# Side-chain changes in a minibinder against PerR

The target was PerR from Eubacteriales, a peroxide-responsive transcriptional repressor. The sequence used may represent a single domain.

Target sequence: MNLVHESAIEQLRQKGYKITPQRQEILKTLEAAPGPQSVEDIHRQIAERYPNMSMDTVYRNIAVLLELGIVSKLNFQDGKNRFEINCAGKHHHHLVCLTCGLSEAVEICPFNTLDQQRIAREKKFEITGHSFEIFGHCAKCREKYKL

Starting binder, 71 residues: GRETIILLRYPMSLEEFAELVKKNLGIEPEKKPEDGESYLLYKFRRDNYEYRVYALEKPDGTVVVLIRIEN

This is the structural model for those sequences.
């Protein structure tokens, strides 16, 4: 018996969602992105090939992907939500440059060092997620602005 | 401004959800049949916020994504 990595498409189908061209294009955009994308970023990239795709369509599809856990929501300190594909069983944390907005994934998760089961048991709390982002200034901005 | 996104789940059909919203808030949906999926869209303003609310049909209920944007 082979363990097959379940694709986002199979998760959608298994949960009763239609596999639409718009949803596939949004997934492709997120999969190819160098980092987390805002709804505006996603829409801009897709509108070049699908000029009739509205912001509402992007929001609606992000909602489905969030509900299924295929996409994670990240909130950087600029008031915008950003989204990225979850890798199976692995999530990402980011360095975020406060000057230029550059984000870079880091492979360290401080939450993994906590006794999560003990915390949940002691507080009678179901843990469904966490966030951890590190803010600062990237090498380029430090050099350019003498930071 | 600031954008807040909240995901909610209700154990009711999309039609039942629309009736509940109309009864309690007096708001009618805009339905957009893009890509062939049934969903409801609500757009409105309250208390210096702009709202966009998507209600999506599932086999076992309704998933709601509420987007609140601070003006």
């Amino acid at each position: 018996m082979n363990l097959v990595h379940e694709s986002a498409i199979e998760q959608l189908r298994q949960k009763g969602y239609k596999i639409t061209p718009q949803r596939q294009e949004i997934l492709k955009t997120l999969e190819a992105a160098p980092g987390p994308q805002s709804v505006e970023d996603i829409h801009r990239q897709i509108a070049e090939r699908y000029p009739n795709m509205s912001m509402d369509t992007v929001y609606r599809n992000i909602a489905v992907l969030l509900e299924l856990g295929i996409v994670s929501k990240l909130n950087f300190q600029d008031g915008k939500n950003r989204f990225e594909i979850n890798c199976a069983g692995k999530h990402h944390h980011h360095l975020v440059c406060l000057t230029c907005g550059l984000s870079e994934a880091v492979e360290i998760c401080p939450f993994n060092t906590l006794d999560q089961q003990r915390i949940a048991r002691e507080k009678k709390f179901e843990i469904t997620g966490h966030s951890f982002e590190i803010f600062g200034h990237c090498a380029k901005c430090r050099e350019k602005y003498k930071l | 401004g600031r954008e807040t996104i909240i995901l909610l789940r209700y154990p009711m059909s999309l039609e039942e959800f629309a009736e509940l919203v109309k009864k309690n808030l007096g708001i009618e949906p805009e339905k957009k049949p893009e890509d062939g999926e049934s969903y409801l869209l609500y757009k409105f303003r309250r208390d210096n916020y702009e709202y966009r609310v998507y209600a999506l049909e599932k086999p076992d209920g309704t998933v709601v994504v509420l987007i609140r944007i601070e003006n």

The site centred on a helical stretch of the target bearing D56, T57, Y59, R60, A63, V64 and E67. It extended to K18, T20 and R23 on one side and to K73, G79, N81 and F83 on the other, and the binder met it with several strands and a loop. All structures and binding outcomes here were computed from models, and none was measured. Each design was compared with the baseline, meaning the best binder up to that point.

## E3D + D35E

Set against the starting baseline, the E3D + D35E variant was predicted to bind less well. Binder E3, on the first strand, had hydrogen-bonded to target Y59 and N81 and paired its backbone with G79, while binder D35, in the loop, had rested against target T20. The variant could not be placed reliably on the target. Both changes preserved charge, so side-chain length may have mattered at either position.

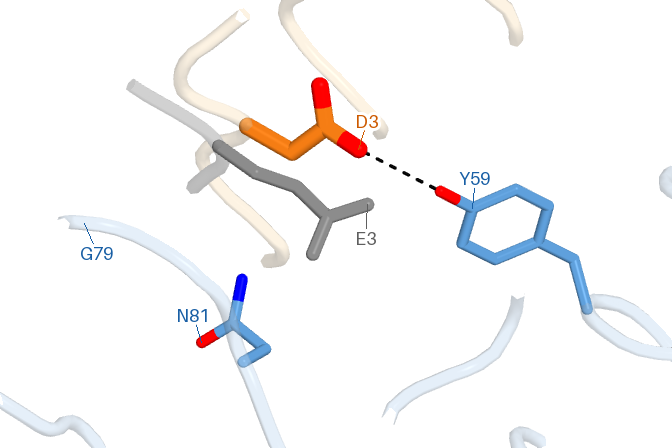
Binder change E3D near target Y59, G79 and N81, with the old side chain gray, the new one orange and target residues blue. Here and below, any dashes link polar atoms that lie close in one sampled model; only those that persist from model to model count as bonds in the text.

## V63L

With V63L, predicted association with the target improved greatly. On the fifth strand, valine had touched only target E67, whereas leucine also reached A63 and V64. Binder L7 gained contact with target A63, though binder K43 lost its salt bridge to D56. The longer side chain probably covered this small nonpolar patch more fully. V63L entered the baseline.

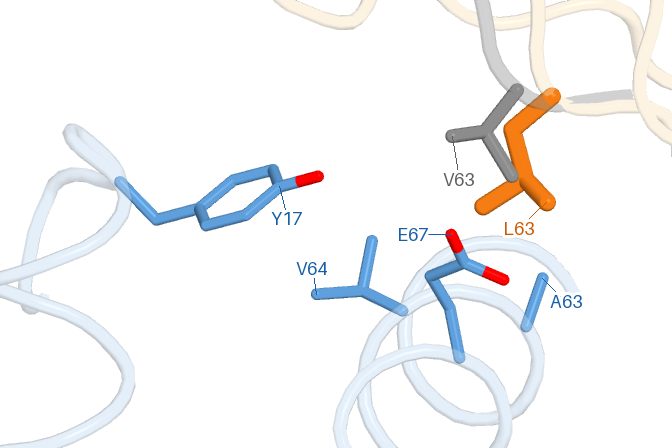
Binder change V63L with target Y17, A63, V64 and E67.

## Y54V

Predicted binding stayed put with Y54V. The fourth-strand tyrosine had hydrogen-bonded to target D56 and lain against D56, Y59 and R60, and valine kept only the R60 contact. Binder L41 and V65 picked up contacts with target D56 and Y59, respectively, which may have compensated. The baseline kept its tyrosine.

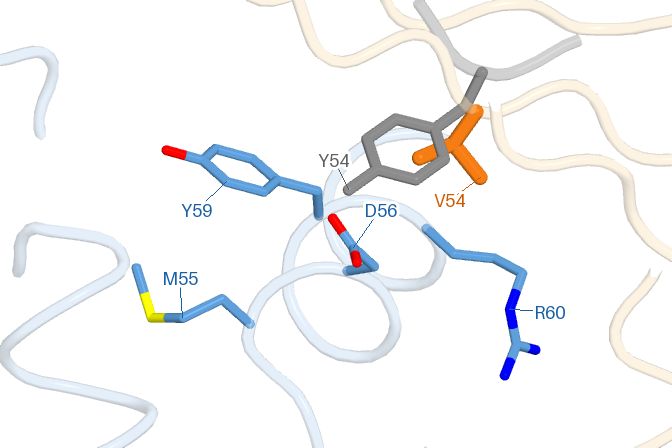
Binder change Y54V with target M55, D56, Y59 and R60.

## I5K + E34D

The I5K + E34D variant lost a great deal of predicted affinity. Binder I5, on the first strand, had nestled against target K73, N81 and F83. In the loop, binder E34 had hydrogen-bonded to target T57 and formed a salt bridge with R60. No dependable binding arrangement emerged for the variant. Lysine may have been unwelcome beside K73 and an aromatic ring, or aspartate too short for its partners.

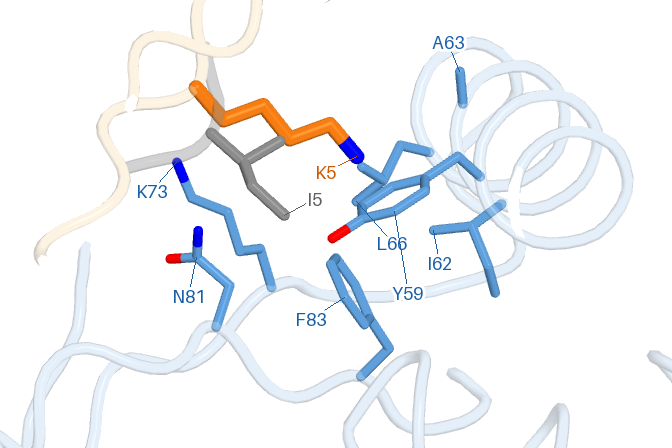
Binder change I5K with target Y59, I62, A63, L66, K73, N81 and F83.

## R2F + L56F

Compared with the baseline, R2F + L56F was computed to bind far more weakly. Phenylalanine at first-strand position 2 lay against target G79, which arginine had only grazed. At fourth-strand position 56, phenylalanine added target A63 to leucine's R60 contact. However, binder L7 lost its contact with target A63, and binder R9 no longer lay against E67. Despite some new polar contacts elsewhere, the added bulk may have unsettled the fit.

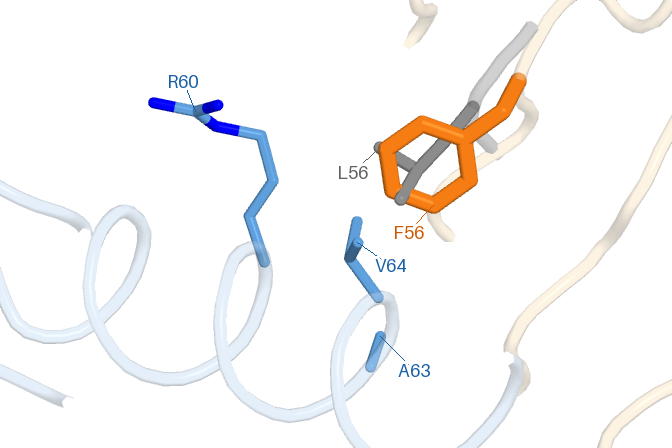
Binder change L56F with target R60, A63 and V64.

## E30Q + I67V

With E30Q + I67V, modelled association improved. Binder position 30, on the second strand, had no lasting target contact before or after. On the fifth strand, valine touched target Y59 as isoleucine had. Binder I5 gained contact with Y59 and a backbone hydrogen bond to K73, and binder D35 formed a salt bridge with target R60, while binder R52 lost its bridge to D56. The smaller valine may have allowed closer seating, but neither change was tested alone. Both joined the baseline.

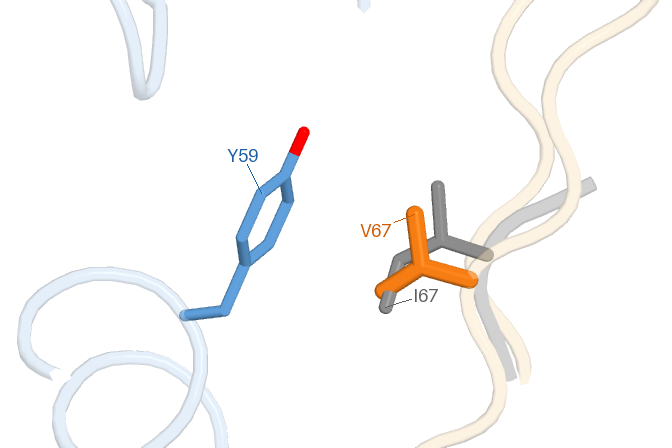
Binder change I67V beside target Y59.

## Y54F + K58R

Computed binding was essentially unchanged by Y54F + K58R, both on the fourth strand. Phenylalanine gave up the hydrogen bond to target D56 but lay against D56, Y59 and R60. Arginine traded lysine's salt bridge with target E67 for hydrogen bonds to Y17 and the K15 backbone. The new contacts apparently balanced the old, and the baseline stood.

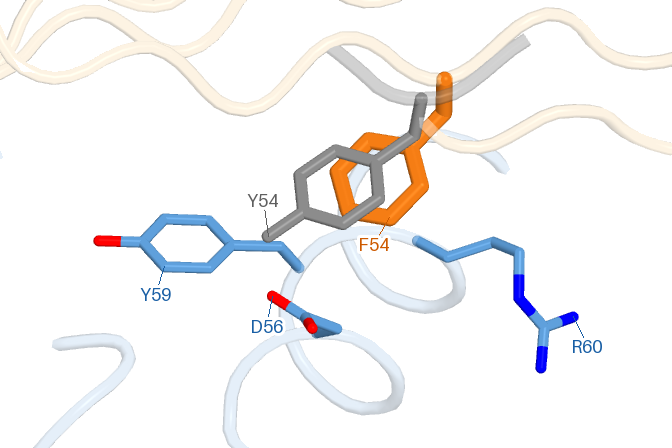
Binder change Y54F with target D56, Y59 and R60.

## R2P + L56A

The R2P + L56A variant lost predicted affinity. Binder R2 had rested on target G79 and binder L56 on target R60, and both replacements made only glancing contact. The salt bridge from binder D35 to R60 also disappeared. Alanine probably covered too little of the arginine's nonpolar stem, although proline, which lacks a backbone NH, could also have disturbed the first strand.

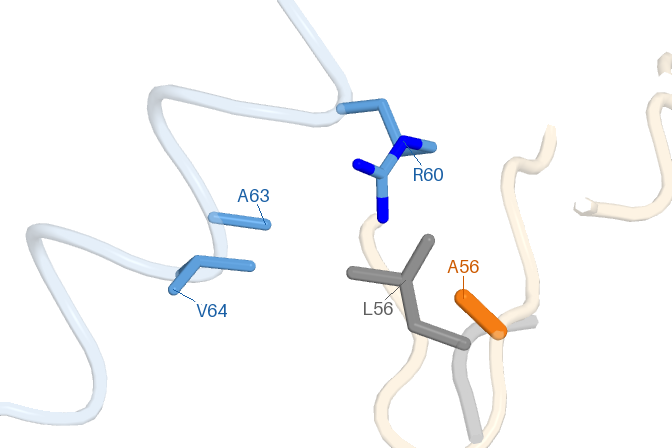
Binder change L56A with target R60, A63 and V64.

## Y39G + R52Q

Against the baseline, Y39G + R52Q showed far inferior predicted binding. Binder Y39, on the third strand, had lain against target R60, and binder R52, on the fourth, had brushed D56 and Y59. Neither replacement kept a stable contact. Binder E37 also lost its salt bridge to R60, and binder I5 came away from target F83. Glycine removed a whole side chain and tends to destabilize strands, making it the likelier cause, though it was not isolated.

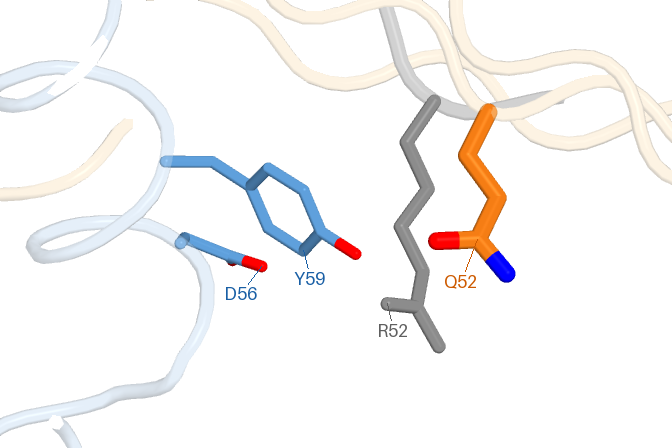
Binder change R52Q with target D56 and Y59.

## L40F + V65L

With L40F + V65L, association was predicted to improve. Binder position 40, on the third strand, stayed clear of the target. On the fifth strand, V65 had touched target A63, and leucine reached both A63 and Y59. Binder I5 shifted its side-chain contact from target Y59 to K73. Fuller nonpolar coverage of the helix was a plausible reason, but L40F might have helped from within the binder. Both changes were carried forward.

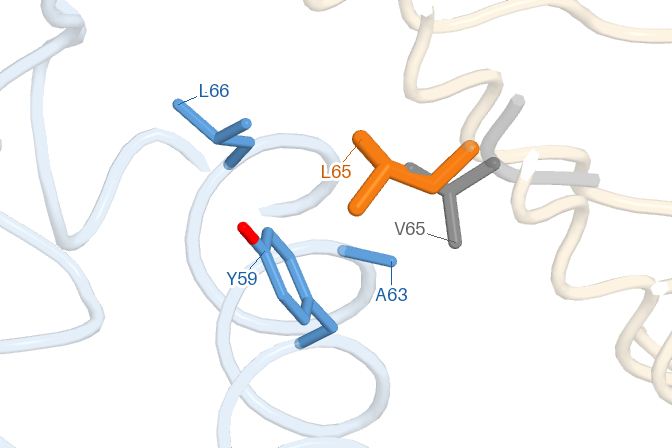
Binder change V65L with target Y59, A63 and L66.

## L7E + Y54F

Predicted binding held level with L7E + Y54F. Binder L7, on the first strand, had contacted target A63, L66 and E67. Glutamate kept only L66 but added a salt bridge to K73, perhaps offsetting the lost packing. Binder F54 again lacked the hydrogen bond to target D56 while covering D56, Y59 and R60. The pair was not adopted.

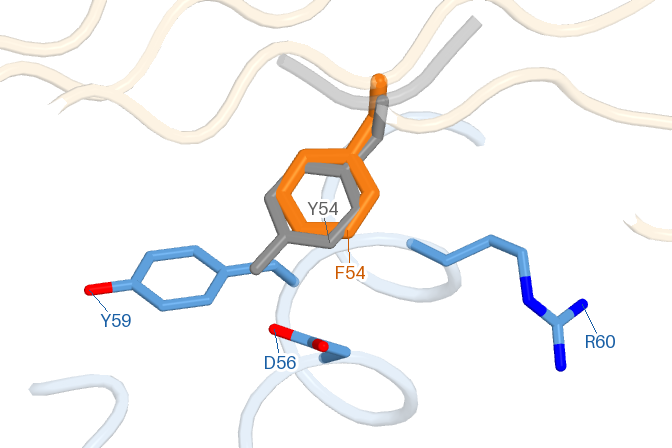
Binder change Y54F with target D56, Y59 and R60.

## K58Q

The K58Q variant kept its predicted affinity. Lysine's salt bridge to target E67 gave way to a simple contact with E67 and a hydrogen bond to Y17. Binder P59 reached target K15 and G16, while binder L63 slipped off A63 and E67. A positive charge at position 58 thus appeared dispensable, but the baseline retained it.

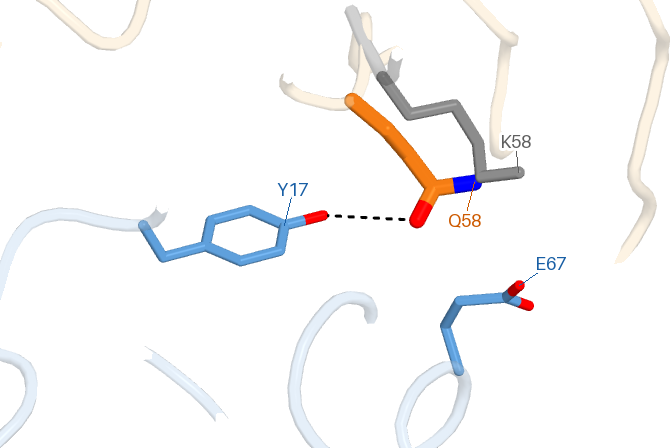
Binder change K58Q with target Y17 and E67.

## R9K + K43I

In predicted binding, R9K + K43I was indistinguishable from the baseline. Binder R9, on the first strand, had formed a salt bridge with target E67, which lysine scarcely reached. On the third strand, isoleucine lost K43's bridge to target D56 and made no lasting contact. Such ion pairs may contribute little when water competes for them. Neither change was kept.

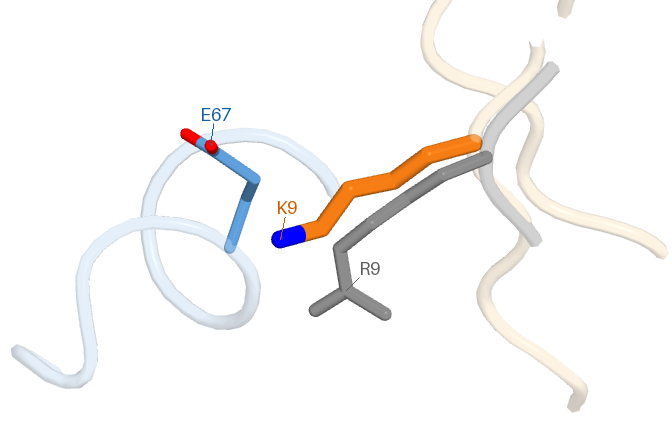
Binder change R9K beside target E67.

## S38D

With S38D, modelled association held. This binder loop position had no persistent target contact as serine or aspartate. Elsewhere, binder P59 and L63 shifted as they had with K58Q, suggesting that those shifts were not specific to either change. The baseline remained as it was.

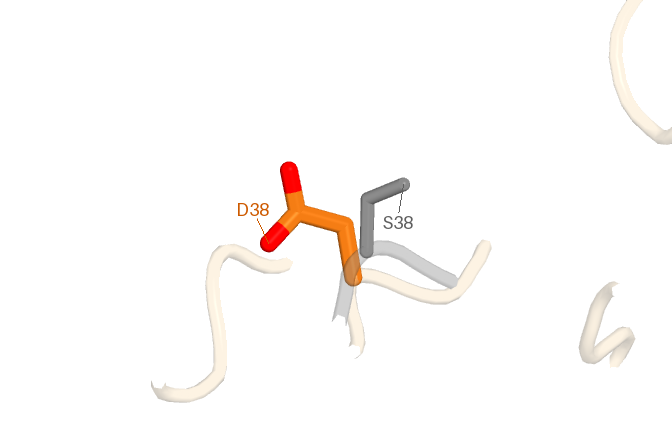
Binder change S38D, with no target residue close enough to be drawn.

## R9K + K58Q

Computed binding stayed where it was with R9K + K58Q. Both original side chains had formed salt bridges with target E67. Binder K9 kept its bridge this time, while binder Q58 hydrogen-bonded to target Y17 and E67. That acid seemed to accept a range of polar partners, and the baseline was unchanged.

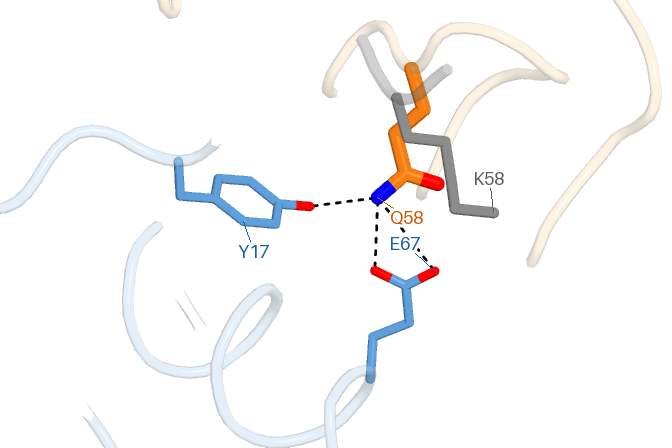
Binder change K58Q with target Y17 and E67.

## R9K + Y54F

The R9K + Y54F variant retained its expected affinity. Binder K9 only skimmed target E67, in place of arginine's salt bridge. Binder F54 stayed against target D56 and Y59 without the hydrogen bond, again suggesting that the hydroxyl was optional. Binder E37 also lost its bridge to target R60 with no evident cost. The baseline stood.

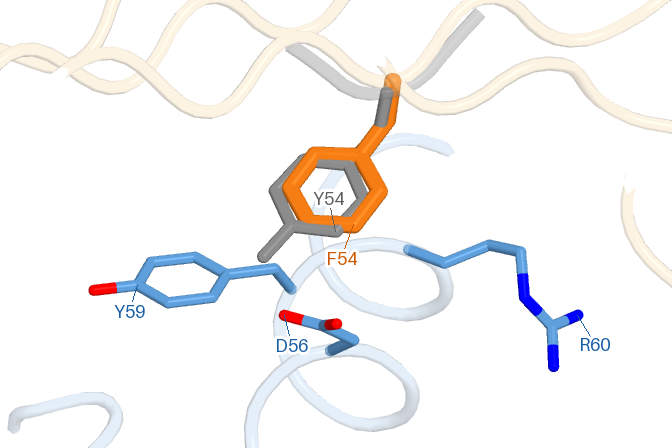
Binder change Y54F with target D56, Y59 and R60.

## Y39M

Set beside the baseline, Y39M was predicted to bind about equally well. Methionine lay against target R60 as tyrosine had, and binder K32 gained a salt bridge to D56. A sizeable nonpolar side chain apparently sufficed here, with no need for a ring. Tyrosine stayed in the baseline.

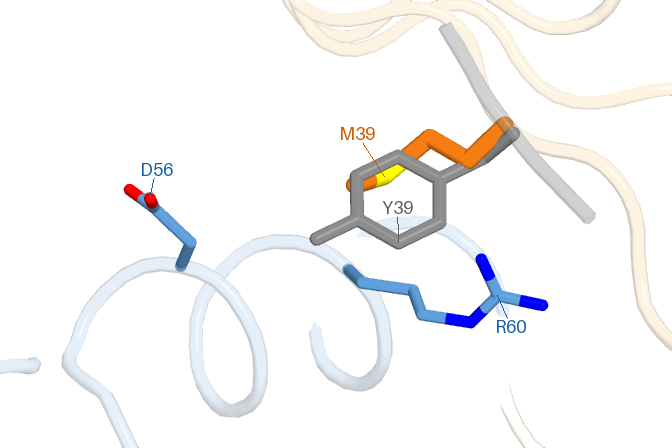
Binder change Y39M with target D56 and R60.

## E37D + Y54A

With E37D + Y54A, predicted association deteriorated. In the loop, binder E37 had formed salt bridges with target R23 and R60 and hydrogen-bonded to the K18 backbone. The shorter aspartate held none of these, and alanine at binder position 54 lost contact with target D56 and Y59. Since valine and phenylalanine had been tolerated at 54, lost reach at 37 was a reasonable suspect, though alanine may also have been too small.

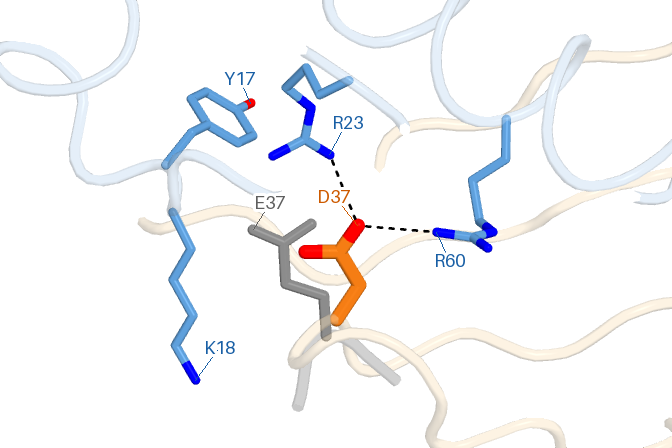
Binder change E37D with target Y17, K18, R23 and R60.

## E3S + I5Q

Predicted binding fell sharply with E3S + I5Q. Serine replaced binder E3's unfavorable approach to target E40 with a hydrogen bond, but abandoned the bonds to Y59, G79 and N81. At binder position 5, glutamine touched target Y59 and F83 and hydrogen-bonded to N81 and, through the backbone, K73. These bonds apparently could not replace the original network and isoleucine's nonpolar fit, and the pair was set aside.

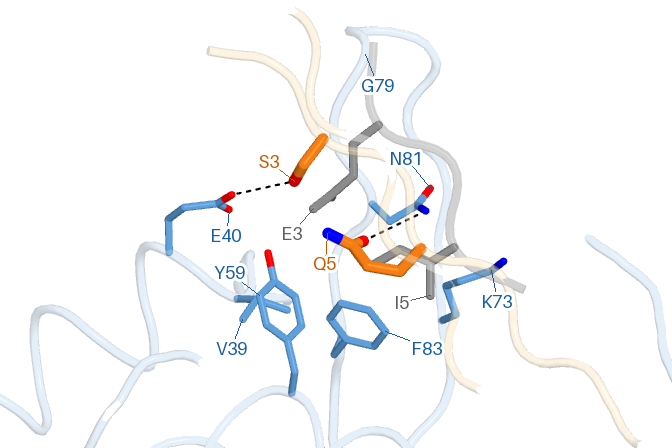
Binder changes I5Q and E3S with target V39, E40, Y59, K73, G79, N81 and F83.

## The resulting binder

The best design carried E30Q, L40F, V63L, V65L and I67V. It was predicted to bind far better than the start, with a confidently modelled interface.

Final sequence: GRETIILLRYPMSLEEFAELVKKNLGIEPQKKPEDGESYFLYKFRRDNYEYRVYALEKPDGTLVLLVRIEN

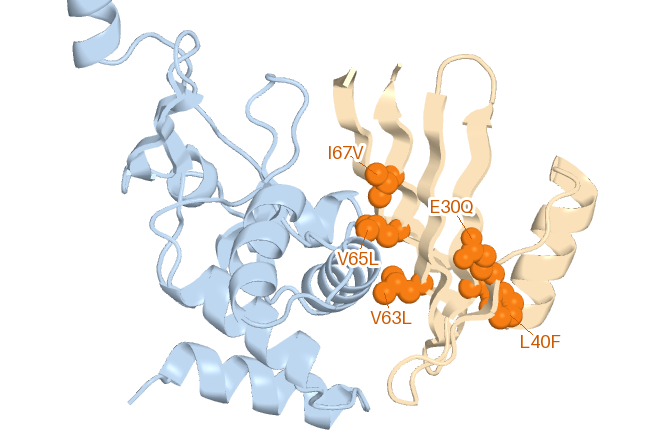
The whole final complex, with the target pale blue, the binder pale orange and side chains that differ from the start as orange spheres.

## What the predictions favor against PerR

The predictions favored well-fitted aliphatic side chains over target Y59, A63 and V64. Leucine at binder position 63 gave the only gain traceable to a single change, while leucine at 65 and valine at 67 each arrived in a successful pair.

At the target's K73, G79, N81 and F83, the models favored keeping binder E3 for hydrogen bonding and I5 for nonpolar contact. Around target R60, they favored the long acids E34 and E37, the latter also reaching R23, with leucine at binder 56 and tyrosine or methionine at 39. Much of this evidence came from paired changes, so individual contributions remained uncertain.

Binder positions 7, 9, 38, 43, 54 and 58 tolerated substitutions, and no tested change to the polar partners of target D56 or E67 brought a predicted gain. The changes to avoid, each seen only within a pair predicted to bind worse, were shortening the acids at 3, 34 or 37, placing a polar or charged residue at 5, reducing 39 to glycine, and putting alanine or phenylalanine at 56.